Target, the DUF2949 domain-containing protein from Prochlorococcus: MVHSSQPPGMPSDELCLYLKRKFALTDKAIELGIKKSIEENAPLSIILWSYGLITVSQYQTLLDWINQN

Starting binder, a nanobody numbered sequentially along its chain: QLQLVESGGGLVQPGGSLRLSCAASGFTFSKSNMAWVRQPHGKGLEYIATIDPEGTLKWYSDSVKGRFTISRDNAKNTLYLQMNSLKPEDTAMYYCAKTTPITEDDPGKFYKGQGTQVTVSS

Structure prediction before any mutation:
């Protein structure tokens, strides 16, 4: 069973808002993360962490939020 | 120049085990997030495991969780993947991977090595 907060591709509006409000990510950063998520076939959360847009602790917080919603 | 060299692949029976290694050079390995990705023949890449610089946060795809273990030895600049309970579906080219940070002026880059083939077949 494969799990991710989103399949590769467009995140929900709720997720985008969370990323901006909780982690202060810009629209540009999220757009670029989505592009890489599609190109590299990986969940957006992994891409954000992998490319340094969120820290290790922010990544853990994001995963917790995703599992509750 | 950044180099990632995978090794340890081979032919193994279902249920068997393999340990992959990735020798890294040309960047500060101990400060880098690292990943293993795989590509089954004729298909796209799939992220299977990631690890932070300190080795304290690890992520696994559901397809390998509980069977594979990512680890790193920062003193040797080496990334590892212990693969247990191998299935035919694990047959793929395995790559270690590194990304560079996205910044105001840099959209980031994705690097992988040449890969090491893992074939699980009776």
């Amino acid at each position: 069973m494969v799990h991710s907060s989103q399949p590769p591709g467009m995140p929900s509006d709720e997720l985008c808002l969370y990323l901006k409000r909780k982690f202060a990510l810009t629209d540009k950063a999220i757009e670029l993360g989505i592009k890489k998520s599609i190109e590299e076939n990986a969940p957006l959360s992994i891409i954000l962490w992998s490319y340094g847009l969120i820290t290790v602790s922010q990544y853990q917080t994001l995963l917790d939020w995703i599992n509750q919603n | 120049q950044l180099q990632l060299v995978e090794s340890g692949g081979g032919l193994v029976q279902p249920g068997g085990s393999l340990r992959l290694s990735c020798a890294a050079s040309g960047f500060t390995f101990s400060k880098s997030n690292m990943a293993w990705v795989r590509q089954p023949h004729g298909k796209g890449l799939e992220y299977i495991a990631t690890i932070d610089p300190e080795g304290t946060l690890k992520w696994y795809s559901d397809s390998v969780k509980g069977r594979f273990t990512i680890s790193r030895d920062n003193a040797k600049n080496t990334l590892y993947l212990q693969m247990n309970s191998l299935k035919p579906e694990d047959t793929a080219m395995y790559y270690c991977a590194k990304t560079t940070p996205i910044t105001e002026d840099d959209p980031g880059k994705f690097y992988k090595g040449q890969g090491t083939q893992v074939t699980v077949s009776s």

Every structure and binding outcome here comes from computation rather than experiment.

## Candidate 1: D52G

Binder D52 rests against target W49 and V56. Which direction does binding move with D52G?

Result: Nowhere; predicted binding stays about flat, and the parent is kept. Glycine only grazes target W49, and binder T99 loses a hydrogen bond to target S50. The aspartate apparently adds little.

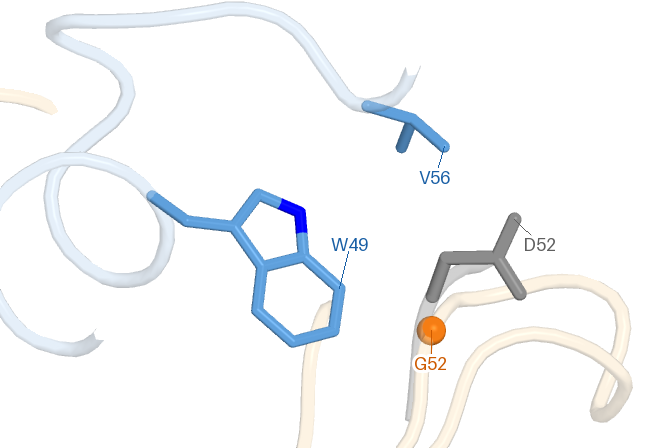
D52G beside target W49 and V56, with the old side chain gray, the new one orange and target residues blue. The close-ups each come from a single predicted structure, whose polar contacts are dashed; some don't hold up in repeat predictions, and the text doesn't count them.

## Candidate 2: D52E/G108Y

Binder D52 touches target W49 and V56, while the G108 backbone hydrogen-bonds to target K36. Does D52E/G108Y hurt or help binding?

Result: It hurts in the prediction, so the parent stays. No reliable pose emerges. Both mutations add bulk, but neither can be blamed individually.

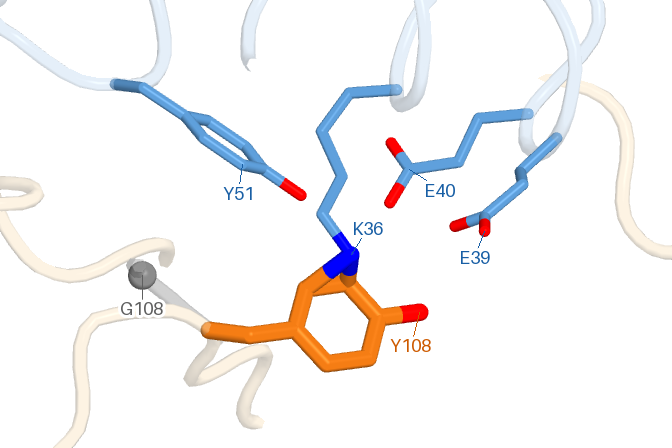
G108Y with target K36, E39, E40 and Y51.

## Candidate 3: N33I

Binder N33 lies against target W49 and hydrogen-bonds to its backbone. Is the N33I version a better binder than the parent?

Result: Yes, it is predicted to bind better and becomes the parent. Isoleucine gives up the hydrogen bond but contacts both target W49 and S50. Nonpolar packing beside the tryptophan seems worth more than the polar link.

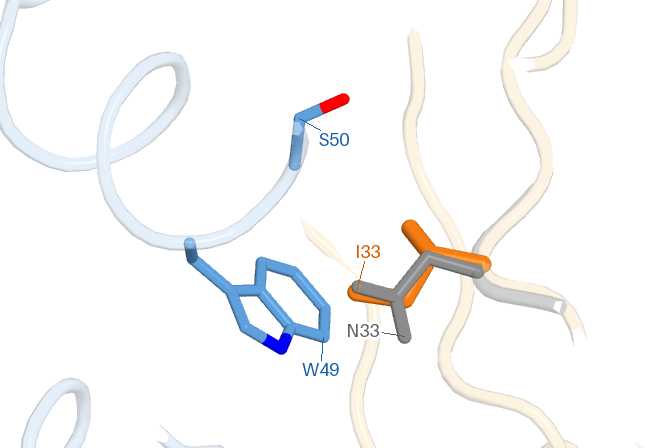
N33I beside target W49 and S50.

## Candidate 4: I102E

Binder I102 nestles among target L32, K36, Y51 and L53, sharing a backbone hydrogen bond with that tyrosine. Would I102E hurt the binder's grip?

Result: Yes, predicted binding weakens sharply, and the mutation is dropped. The pose is uncertain, but burying a charge in this largely hydrophobic patch is probably costly, even with a lysine nearby.

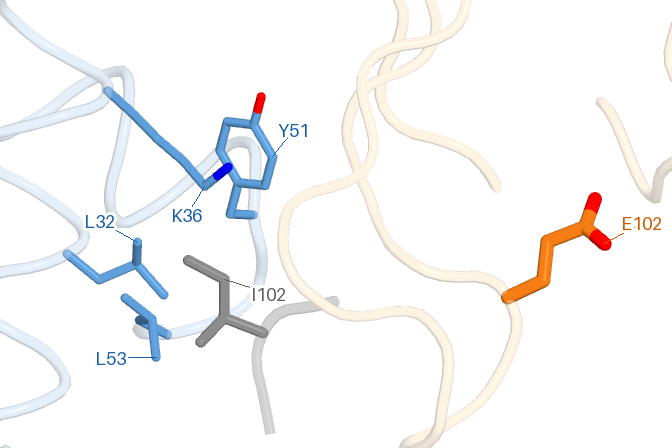
I102E laid onto the parent's pose, with target L32, K36, Y51 and L53.

## Candidate 5: L57V/T99Q

Binder L57 touches target W49 and Y59. Binder T99 meets target Y51 and hydrogen-bonds to the backbone and side chain of target S50. Does L57V/T99Q make a better or a worse binder?

Result: A better binder, as modelled, and both mutations carry forward. Valine adds target V56 and Q60 to its neighbours. Glutamine now hydrogen-bonds to target E40 instead, while lying against S50 and Y51, and the binder's G108 backbone regains its bond to target K36. Either mutation could supply the gain.

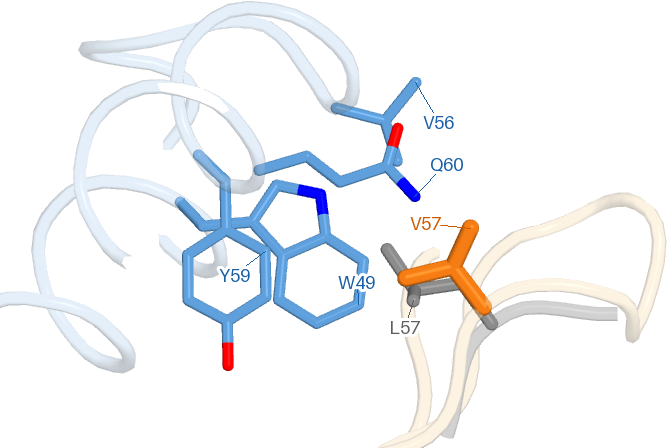
L57V with target W49, V56, Y59 and Q60.

## Candidate 6: P101V

Binder P101 only brushes target Y51. If you try P101V, what outcome do you anticipate?

Result: Essentially no predicted change, so the parent stays. Valine makes the same glancing contact, suggesting that this side chain matters little to the interface.

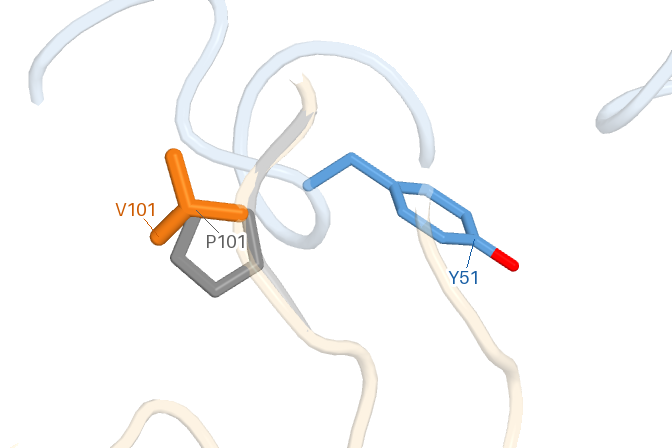
P101V beside target Y51.

## Candidate 7: I33S/W59N/Q99I

Binder I33 contacts target W49 and S50, and binder W59 covers target P43 and I46. Binder Q99 hydrogen-bonds to target E40 and touches S50 and Y51. Which way does binding move with I33S/W59N/Q99I?

Result: Steeply downward in the prediction; the parent is kept. No dependable pose is found. Losing two hydrophobic side chains and a hydrogen-bonding amide plausibly explains the fall, though their shares are unknown.

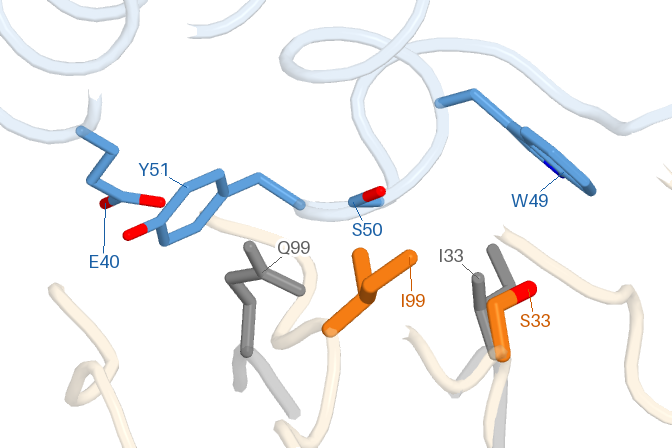
Q99I and I33S laid onto the parent's pose, with target E40, W49, S50 and Y51.

## Candidate 8: I102Q/K109V

Binder I102 sits against target L32, Y51 and L53, while binder K109 skims target Y51. Does I102Q/K109V help or hurt?

Result: It hurts predicted binding greatly and is discarded. Glutamine keeps the backbone bond to target Y51 but loses the packing there, and valine still only skims that residue. Binder P107 and G108 lose their backbone bonds to target K36. Polarity at 102 is the likelier cause, given I102E, but is not isolated here.

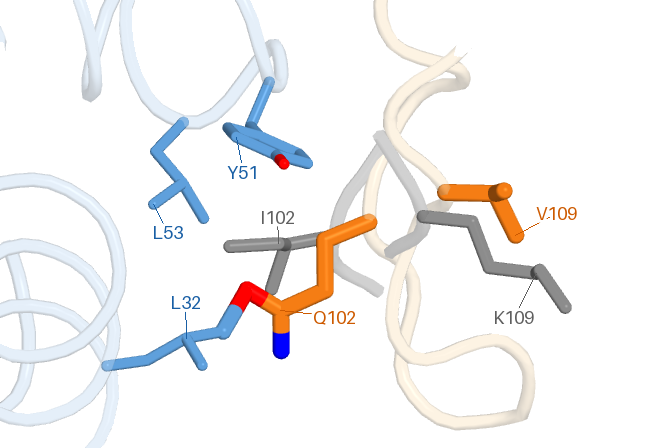
I102Q and K109V with target L32, Y51 and L53.

## Candidate 9: I33F

Binder I33 leans on target W49 and S50. Does the I33F version bind better than the parent?

Result: No, it is predicted to be a far poorer binder, so isoleucine stays. Phenylalanine touches the same residues, but its surroundings shift. Binder V57 leaves target Y59, binder Q99 trades packing for a hydrogen bond at target S50, and binder T50 reaches target I46. The ring may be too bulky for this spot.

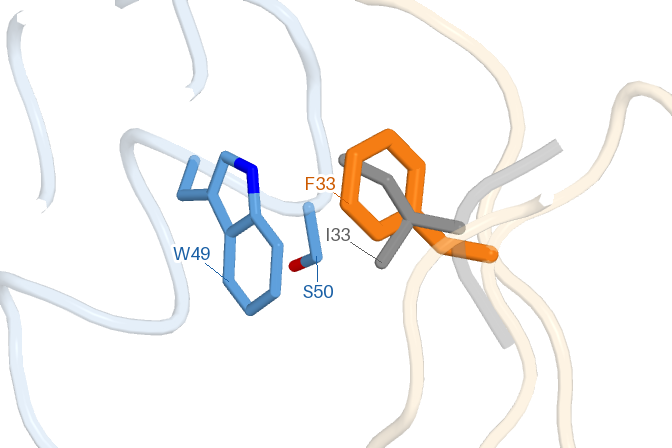
I33F beside target W49 and S50.

## Candidate 10: V57I/W59L

Binder V57 meets target W49, V56, Y59 and Q60, and binder W59 lies over target P43 and I46. Would V57I/W59L loosen the grip?

Result: Yes, computed binding weakens, and the parent stands. Isoleucine retains only target V56, while leucine contacts target I46, W49 and Y59 but loses P43. Both remain hydrophobic, so shape probably makes the difference.

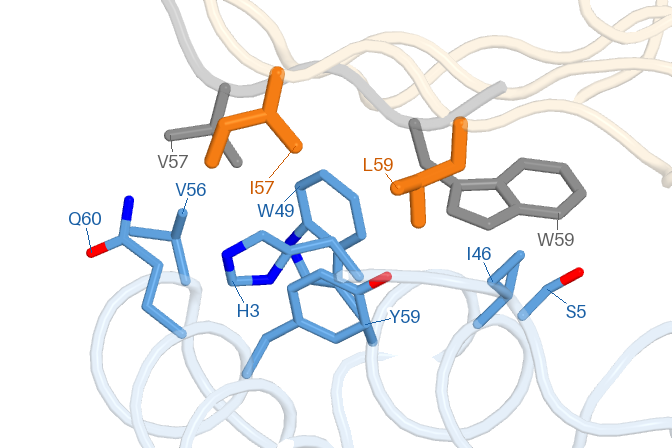
V57I and W59L with target residues including I46, W49, V56, Y59 and Q60.

## Candidate 11: I33V/G108K/F110T

Binder I33 touches target W49 and S50, the binder's G108 backbone bonds to target K36, and binder F110 rests on target E40. Is the binder better or worse with I33V/G108K/F110T?

Result: Much worse, by prediction, and nothing carries forward. Without a trustworthy pose, contacts cannot explain why. Smaller side chains at 33 and 110 may lose packing, and the new lysine may repel target K36.

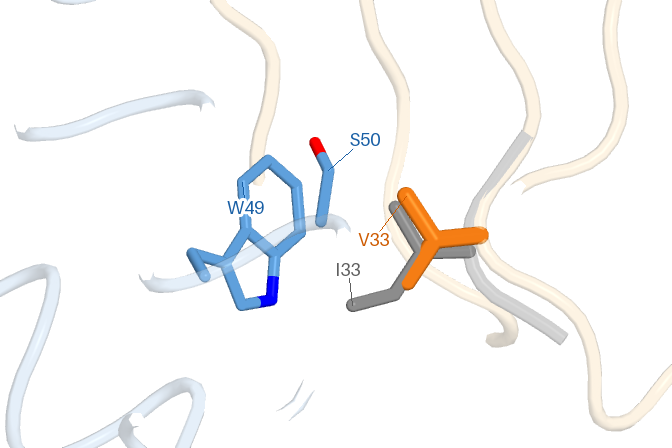
I33V with target W49 and S50.

## Candidate 12: I33M/F110Y

Binder I33 adjoins target W49 and S50, and binder F110 adjoins target E40. What would you expect from I33M/F110Y?

Result: A decline in predicted binding, leaving the parent in place. Both new residues keep the same partners, while binder T50 shifts from target W49 to I46. These small differences do not clearly explain the loss.

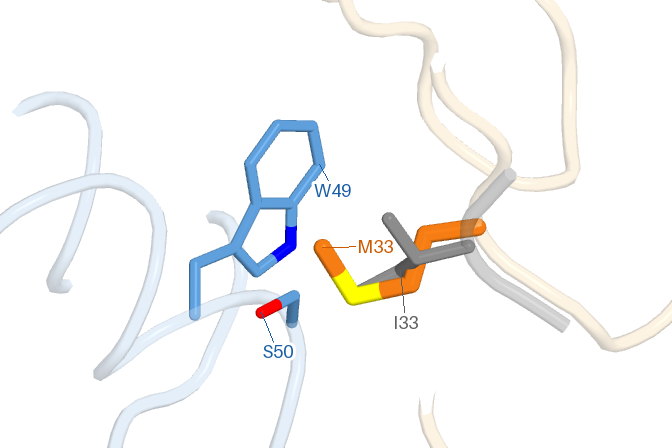
I33M beside target W49 and S50.

## Candidate 13: I33Y/F110V

Again binder I33 starts against target W49 and S50, and binder F110 against target E40. Where does binding go with I33Y/F110V?

Result: Far downward, as computed, and the parent is retained. The pose is unresolved. Tyrosine may crowd position 33 as phenylalanine seems to, although F110V could also contribute.

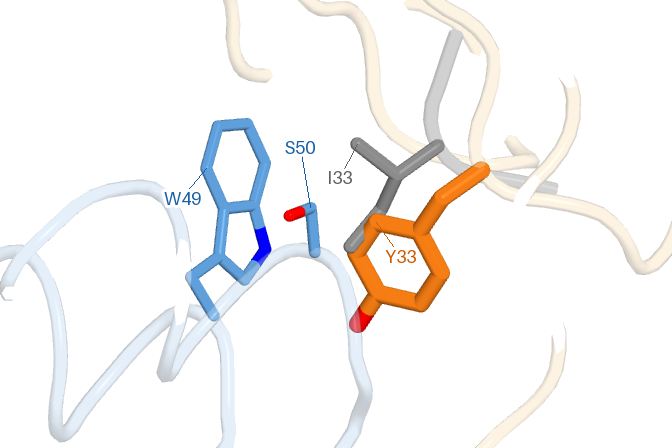
I33Y with target W49 and S50.

## Candidate 14: F110N

The ring of binder F110 lies against target E40. Does F110N hurt or help?

Result: It hurts badly in the model and is not kept. Asparagine still touches target E40 and even hydrogen-bonds to it, but binder Q99 loses its own bond to that glutamate. The new bond apparently cannot make up for that loss and the missing nonpolar surface.

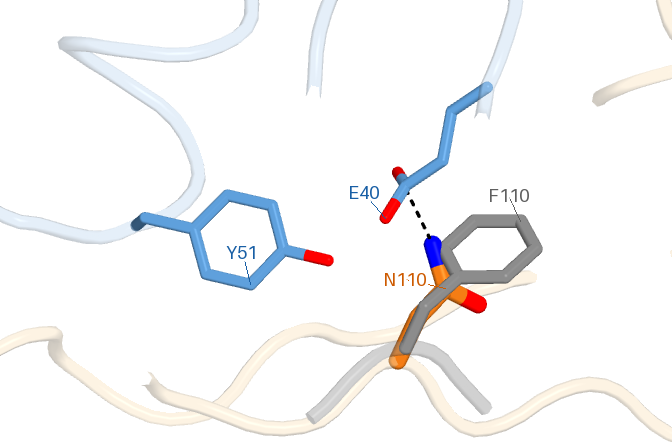
F110N beside target E40 and Y51.

## Candidate 15: D52S/Q99T/F110L

Binder D52 contacts target W49, and binder F110 contacts target E40. Binder Q99 hydrogen-bonds to target E40 and touches S50 and Y51. Is the D52S/Q99T/F110L version a better binder than the parent?

Result: Yes, predicted binding improves, and it becomes the parent. Serine stays against target W49, threonine restores the hydrogen bonds to target S50, and leucine just grazes target E40 and Y51. Binder Y47 gains a backbone bond with target E40 and contact with I47. The smaller residues may let the surfaces settle closer, but none earns the credit alone.

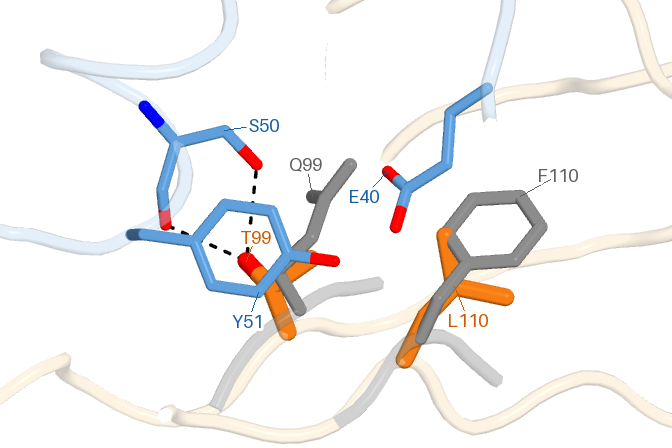
Q99T and F110L with target E40, S50 and Y51.

## Candidate 16: I33N/S52D/G108A

Binder I33 meets target W49 and S50, binder S52 touches the same tryptophan, and the binder's G108 backbone bonds to target K36. Would I33N/S52D/G108A hurt the grip?

Result: Yes, modelled binding weakens greatly, so the parent stays. Asparagine swaps packing for a bond to the target W49 backbone, aspartate still touches that residue, and alanine keeps its backbone bond while reaching target Y51. Binder Y47 trades a hydrogen bond to target E40 for one to S50. Target K36 loses its contact with binder I102 and its bond to P107. Reversing N33I probably accounts for part of the drop.

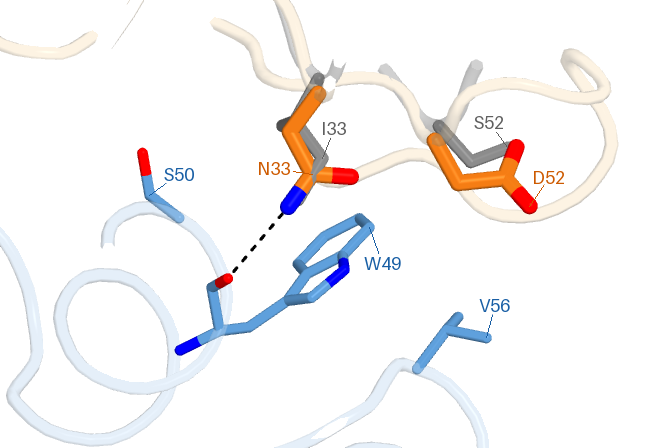
I33N and S52D with target W49, S50 and V56.

## What the target wants

The best design is candidate 15, which carries N33I/D52S/L57V/F110L and is predicted to bind far better than the start, with moderate confidence in its interface.

Its sequence: QLQLVESGGGLVQPGGSLRLSCAASGFTFSKSIMAWVRQPHGKGLEYIATISPEGTVKWYSDSVKGRFTISRDNAKNTLYLQMNSLKPEDTAMYYCAKTTPITEDDPGKLYKGQGTQVTVSS

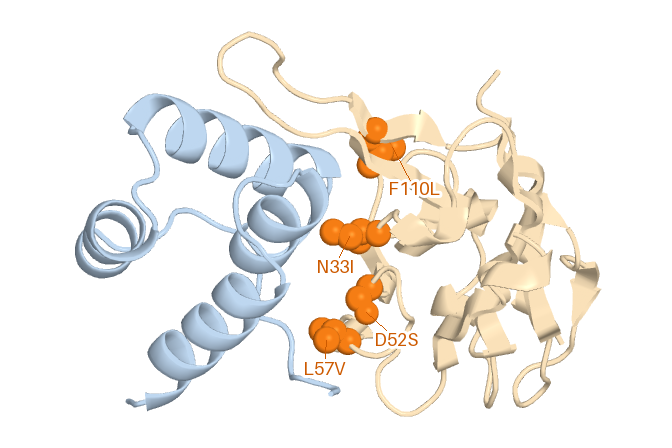
The final complex, with the target pale blue, the binder pale orange and side chains that differ from the start as orange spheres.

The predictions favor isoleucine at binder position 33, against target W49 and S50, and at 102, among target L32, K36, Y51 and L53. Single mutations support both choices. Combined mutations point to valine at 57 by target V56 and Y59, tryptophan at 59 over target P43 and I46, threonine at 99 hydrogen-bonding to target S50, and a nonpolar residue such as leucine at 110.

The best model also has hydrogen bonds from binder Y47 to target E40, from the binder's P107 and G108 backbones to target K36, and from binder D62 and K65 to target S5 and S4, though none is tested separately. Binder positions 52 and 101 appear more forgiving, tolerating glycine and valine respectively.

The predictions disfavor charged or polar residues at 102, aromatic or small polar residues at 33, and asparagine at 110. Every candidate replacing binder W59 or G108 also fares worse, though always alongside other mutations. At 33 and 110, they favor a well-fitted nonpolar side chain over one that offers a hydrogen bond.